Scientist: A lysine on one strand of the target meets an aspartate of our nanobody. The target is a Paenibacillus HicA family toxin, from a type II toxin-antitoxin system.

Its sequence: MAACDPWKYTNVTGEVFRTLRSLAQKEGFHIPNAPSGEFSIRKGGMSLNFHYSWNQNNGGLTITCLKKPSLIGCPMVKGIADQILRQSGGRPA

The starting nanobody: QVQLQESGGGLVQAGGSLRLSCAASGSYDRILSVDWDRQAPGKQRELVATIFKGGLTMYADSVKGRFTISRDNAKNTVYLQMNSLKPEDTAVYYCNANVELPSGGQRDYWGQGTQVTVSS

Computed backbone of the complex, before any changes:
């Protein structure tokens, strides 16, 4: 069902999640202020759609790419997620 | 509307470097992302790198660690720094800008392409 395997991150504290949302907003994406939800990145009239699930108790965050254009590979999309997570203070699991 | 002009292509020996430029004119502040694509003869067009308006980047696995996309907003120009070039990097390189329209829709604009040839 998902376009890519889920990506997992650690050290996602409340401060890290707030920073993550702020960085995403600078890029034009809107991540909900909630422990889980969906968001989209628009590209060329098409969308990359994501689901996230954040365990505030242990700092675990899972991001799943639900839809992507065929021209954009999963490693390429993971690069976006890794980058924004690293900038916010998260770490790949 | 946006017009794009690529430059910086040429012939270079393997292991060398080139910097491509994509100069934008028009509504630069409405650009949401700029891509570099490439197409070698007989092959499908490949997305090489993207820079989003906030500075996030993404790269194809084949170029990660060797290519760097960057932007100079004062010059309305996006760059692709290509290091450690290999013969398989030989292609026509195109820049593409995804632009937000006043209506809230989006439109893509393409440059004419610039040839990069890497000799062994």
């Amino acid at each position: 069902m998902a376009a890519c395997d889920p990506w997992k991150y650690t050290n996602v504290t409340g401060e890290v999640f707030r920073t993550l949302r702020s960085l995403a907003q600078k890029e034009g994406f809107h991540i909900p202020n909630a422990p889980s939800g969906e968001f989209s990145i628009r590209k060329g009239g098409m969308s990359l759609n994501f689901h996230y699930s954040w365990n505030q108790n242990n700092g675990g965050l899972t991001i799943t790419c639900l839809k992507k254009p065929s021209l954009i590979g999963c490693p390429m999309v993971k690069g976006i997620a890794d980058q924004i997570l690293r900038q916010s203070g998260g770490r790949p699991a | 509307q946006v017009q794009l002009q690529e430059s910086g292509g040429g012939l270079v020996q393997a292991g060398g470097s080139l910097r491509l430029s994509c100069a934008a004119s028009g509504s630069y502040d409405r650009i949401l992302s700029v891509d570099w694509d490439r197409q070698a003869p007989g092959k499908q067009r490949e997305l090489v790198a993207t820079i989003f308006k906030g500075g996030l980047t993404m790269y194809a696995d084949s170029v990660k660690g060797r290519f760097t996309i960057s932007r100079d907003n004062a010059k309305n120009t996006v760059y692709l720094q290509m290091n450690s070039l290999k013969p398989e990097d030989t292609a026509v390189y195109y820049c593409n800008a995804n632009v937000e329209l006043p209506s809230g829709g989006q439109r893509d604009y393409w440059g004419q392409g610039t040839q990069v040839t890497v000799s062994s």

What surrounds that lysine?

Colleague: Numbering each chain sequentially, it is target K43, paired with binder D35 in CDR1. The binder's CDR2 lies against the same strand and against helical target residues E27, M76, I80 and Q83. Structures and outcomes here are computed, not measured, with each effect reflecting how a predicted interface scores. Each candidate is made from the best design so far, the reference, and compared with it.

Scientist: What does E100D in the binder's CDR3 do?

Colleague: The ranking is about the same. Neither acid makes steady contact with the target, and E100 stays.

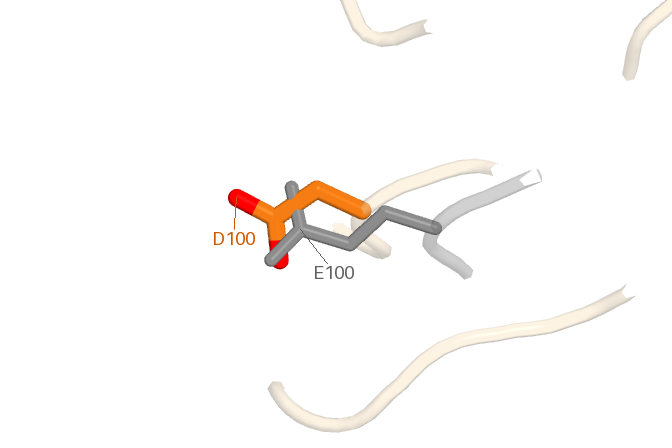
E100D has no target residue near enough to draw; close-ups show old side chains in gray, new ones in orange and target residues in blue. Only one of the repeated predictions is pictured each time, with dashes for its possible hydrogen bonds; a bond that most other predictions lack is treated as absent in the text.

Scientist: And F52W, in CDR2?

Colleague: It is favored by the calculation and becomes the reference. Both rings rest on target I41 and I80, and the larger indole may cover these hydrophobic residues better, although binder S33 loses its hydrogen bond to target K43.

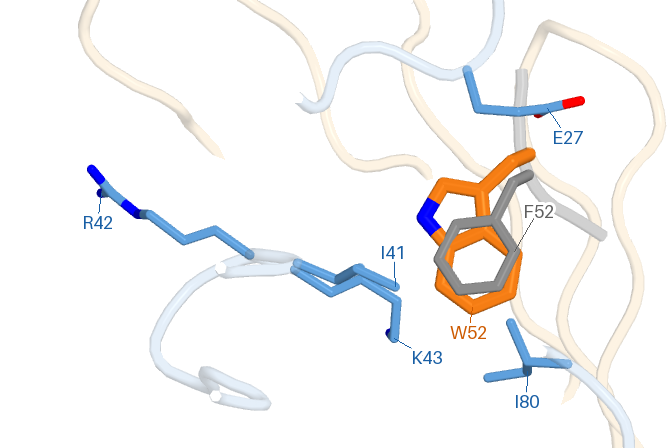
F52W is shown with target E27, I41, R42, K43 and I80.

Scientist: How about M58L, further along CDR2?

Colleague: It ranks lower. Methionine reaches target I72, M76 and I80, whereas the shorter, branched leucine misses I72, suggesting that reach matters. Binder D61 also loses target P75, and binder Q106 trades a hydrogen bond to target G44 for contact with R42.

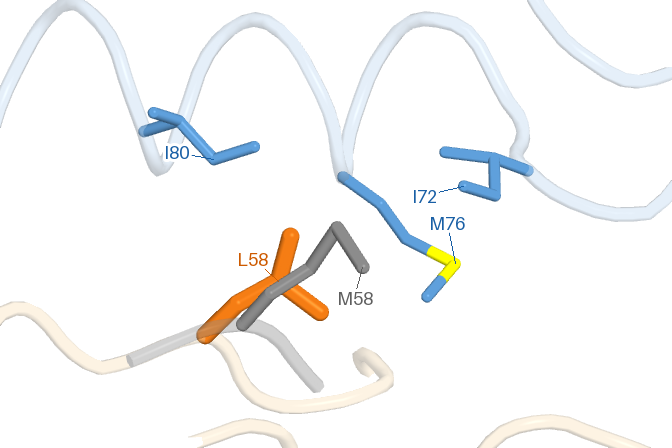
M58L is shown with target I72, M76 and I80.

Scientist: What happens with G54R?

Colleague: Predicted affinity falls sharply. This CDR2 glycine hydrogen-bonds through its backbone to target E27, and with arginine the nanobody cannot be placed reliably. The loop may need glycine's small size or backbone freedom.

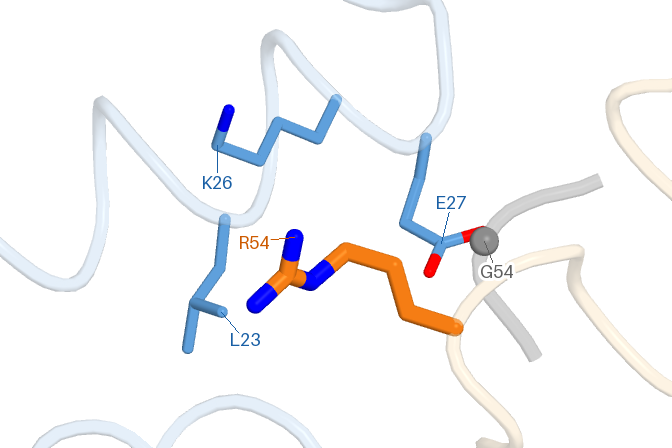
G54R is shown with target L23, K26 and E27.

Scientist: And G55R, next door?

Colleague: The predicted effect is negative. Glycine's backbone hydrogen bond to target E27 disappears, and the arginine sits near target K26, where the positive charges probably repel.

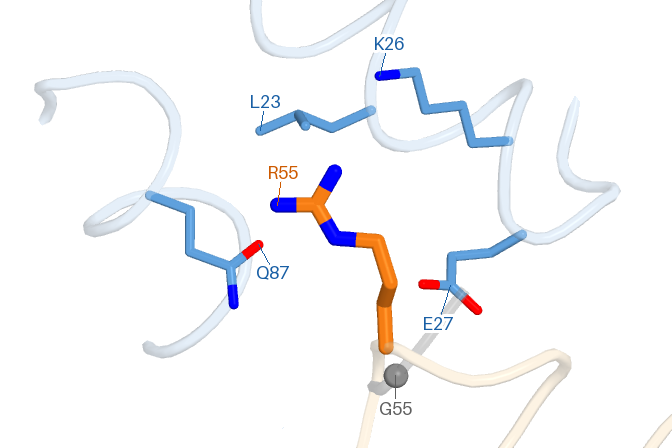
G55R is shown with target L23, K26, E27 and Q87.

Scientist: What about N98R, in CDR3?

Colleague: It is strongly disfavored by the calculation. Asparagine only grazes target G44, yet with arginine the complex becomes uncertain. A long cation may be unwelcome beside target R42 and K43.

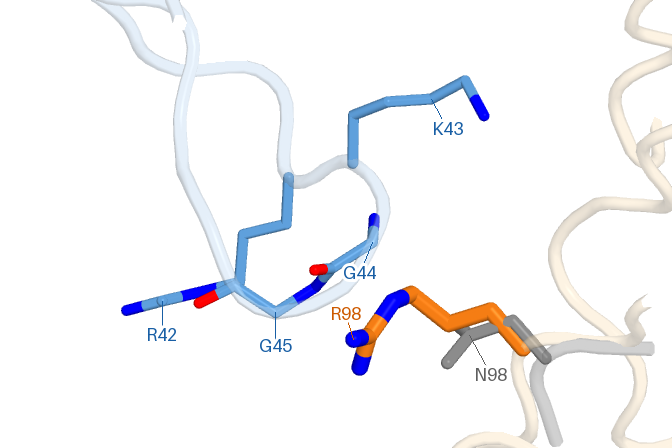
N98R is shown with target R42, K43, G44 and G45.

Scientist: How does L56N fare in CDR2?

Colleague: It ranks far lower. Leucine nestles among target E27, F29, I80 and Q83, with its backbone hydrogen-bonded to E27. The candidate docks differently, putting asparagine against target P35, which suggests the loss of a hydrophobic anchor.

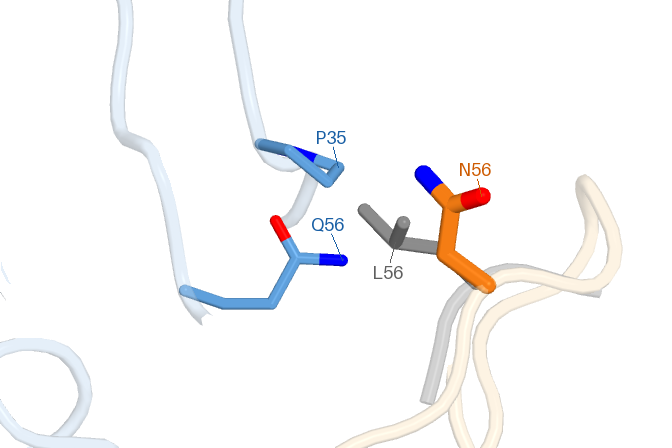
L56N is shown with target P35 and Q56, the old binder laid onto the new pose.

Scientist: And L56F?

Colleague: That candidate is far inferior by the score. Leucine's contacts give way to no dependable arrangement. Since phenylalanine is also hydrophobic, the site seems to select for shape as well.

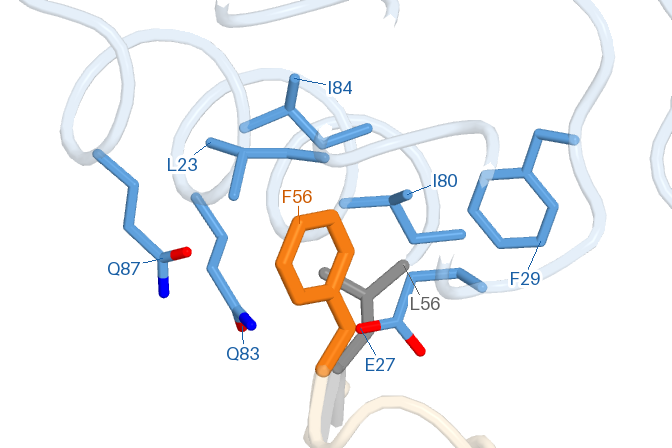
L56F is shown with target residues including E27, F29, I80 and Q83.

Scientist: What does D35P do?

Colleague: Predicted affinity falls steeply. Proline removes the charge that pairs with target K43 and may distort the binder's backbone. No trustworthy placement emerges.

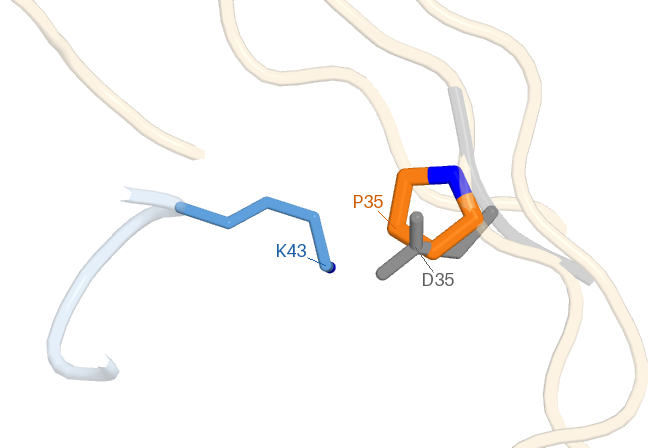
D35P is laid onto the earlier design's pose, beside target K43.

Scientist: What about Q106H, in CDR3?

Colleague: Predicted affinity rises, making this the reference. Glutamine hydrogen-bonds to the backbone of target G44, while histidine lies against target R42 and hydrogen-bonds to it. Binder W52 also gains a hydrogen bond to that arginine's backbone, so the benefit may be partly indirect.

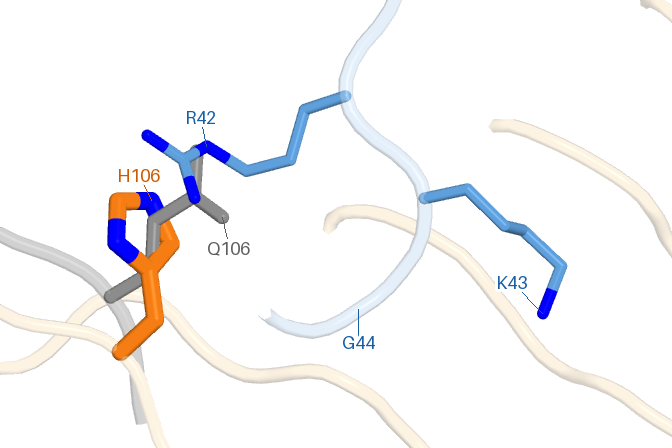
Q106H is shown with target R42, K43 and G44.

Scientist: And M58E?

Colleague: The predicted effect is strongly negative. Methionine now touches target K43, I72, M76 and I80, but glutamate leaves the docking unresolved. Burying a charge in this largely hydrophobic patch is probably costly, even with a lysine nearby.

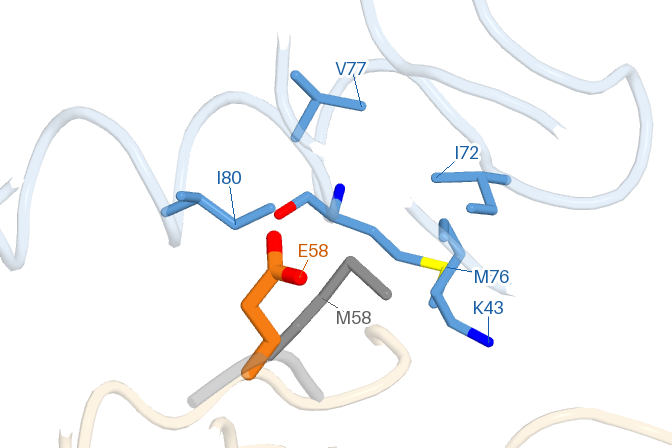
M58E is laid onto the earlier design's pose, with target K43, I72, M76, V77 and I80.

Scientist: How does N98D compare?

Colleague: It roughly ties with the reference, so N98 stays. Aspartate keeps asparagine's contact with target G44, adding a hydrogen bond to its backbone and a salt bridge to target R42. The cost of stripping water from the charges might cancel those gains.

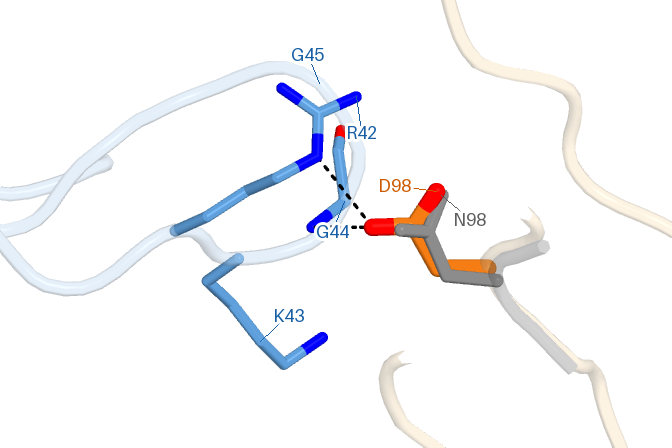
N98D is shown with target R42, K43, G44 and G45.

Scientist: What about G54L?

Colleague: The calculation heavily disfavors it. Where glycine's backbone meets target E27, leucine yields no reliable complex. With arginine failing here too, bulk or backbone geometry is a likelier cause than charge.

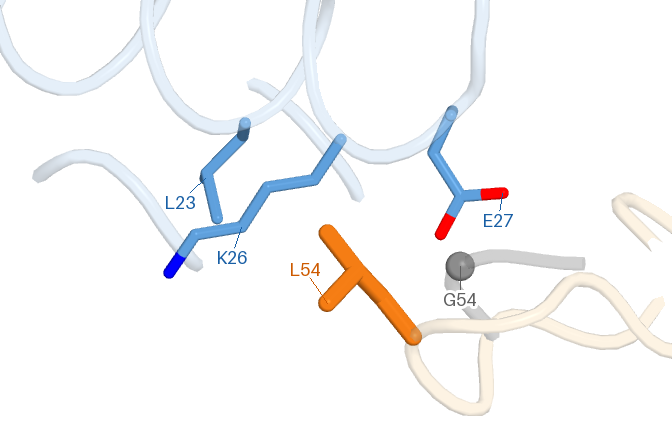
G54L is shown with target L23, K26 and E27.

Scientist: And T57N, in CDR2?

Colleague: It is inferior by the score. Both residues make backbone and side-chain hydrogen bonds to target Q83, so those do not explain it. The binder's framework residue L47 loses contact with target M76, perhaps reflecting a shift in fit.

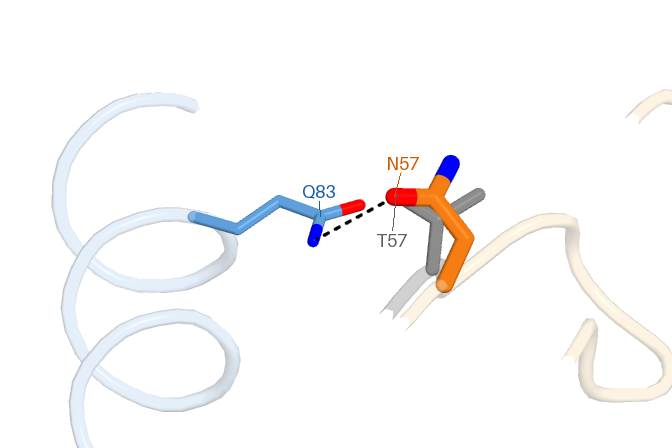
T57N is shown with target Q83.

Scientist: What does L32H do in CDR1?

Colleague: It ranks higher and is carried forward. Leucine only brushes target R42, whereas histidine settles against it. A flat, polar ring may suit arginine's planar end better.

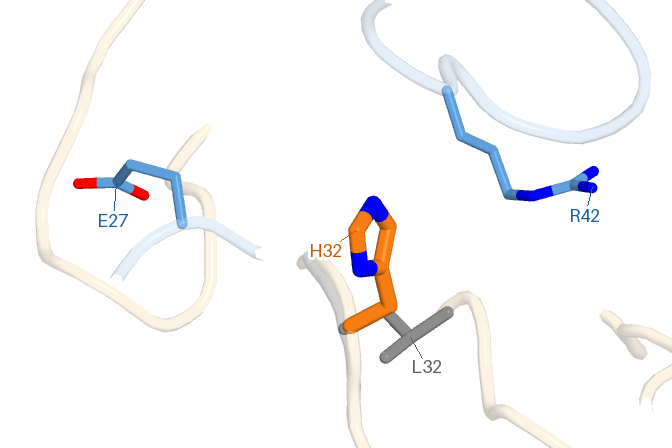
L32H is shown with target E27 and R42.

Scientist: How about H106T?

Colleague: Predicted affinity is essentially unchanged, and H106 stays. Threonine gives up the hydrogen bond and most of the contact with target R42, but binder E100 gains a salt bridge to that arginine, which may compensate.

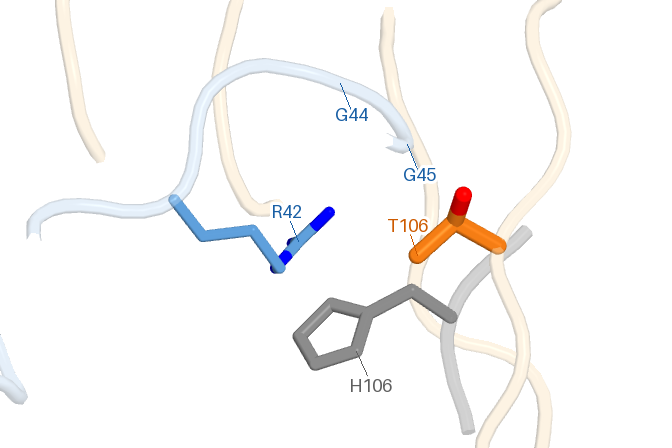
H106T is shown with target R42, G44 and G45.

Scientist: And D35E?

Colleague: It ranks much lower. Glutamate retains the charge that aspartate offers target K43, yet the nanobody finds no convincing position. Taken with the proline result, this suggests that the salt bridge depends on length as well as charge.

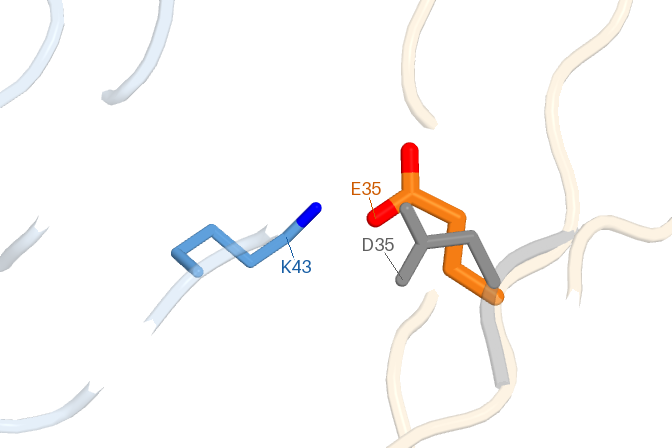
D35E is laid onto the earlier design's pose, beside target K43.

Scientist: What about D108S, in CDR3?

Colleague: Predicted affinity falls a long way. Aspartate scarcely reaches target G44, yet serine leaves the complex in doubt. The contacts do not explain this, though aspartate might support the loop's shape.

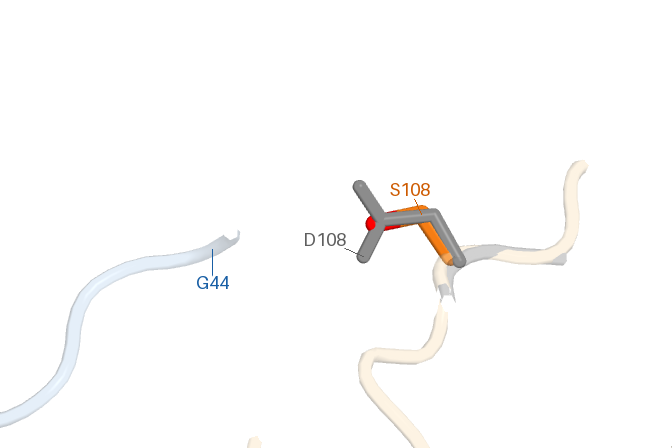
D108S is laid onto the earlier design's pose, beside target G44.

Scientist: Which design is best overall?

Colleague: The one with the substitutions L32H+F52W+Q106H. It ranks far above the start, and its interface is predicted with confidence.

Its sequence: QVQLQESGGGLVQAGGSLRLSCAASGSYDRIHSVDWDRQAPGKQRELVATIWKGGLTMYADSVKGRFTISRDNAKNTVYLQMNSLKPEDTAVYYCNANVELPSGGHRDYWGQGTQVTVSS

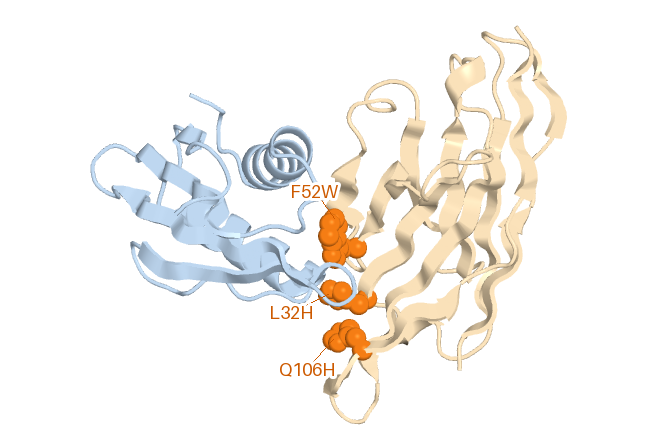
The final complex shows the target in pale blue, the binder in pale orange and the side chains changed from the start as orange spheres.

Scientist: So what does this target want from a binder?

Colleague: The predictions favor a short acid, binder D35, facing target K43, and closely fitted hydrophobic side chains in CDR2. Binder W52 covers target I41 and I80, binder L56 sits among target E27, I80 and Q83, and flexible binder M58 spans target I72, M76 and I80. Glycines at binder positions 54 and 55 present their backbones to target E27, and threonine at 57 meets target Q83. Around target R42, the calculation favors histidine at binder position 32 and either histidine or threonine at 106.

On the binder, the predictions argue against bulk at 54, arginine at 55 or 98, asparagine at 56 or 57, phenylalanine at 56, and leucine or glutamate at 58. They also favor leaving D35 alone, even when the replacement is another acid, and keeping D108 despite its slight contact with the target.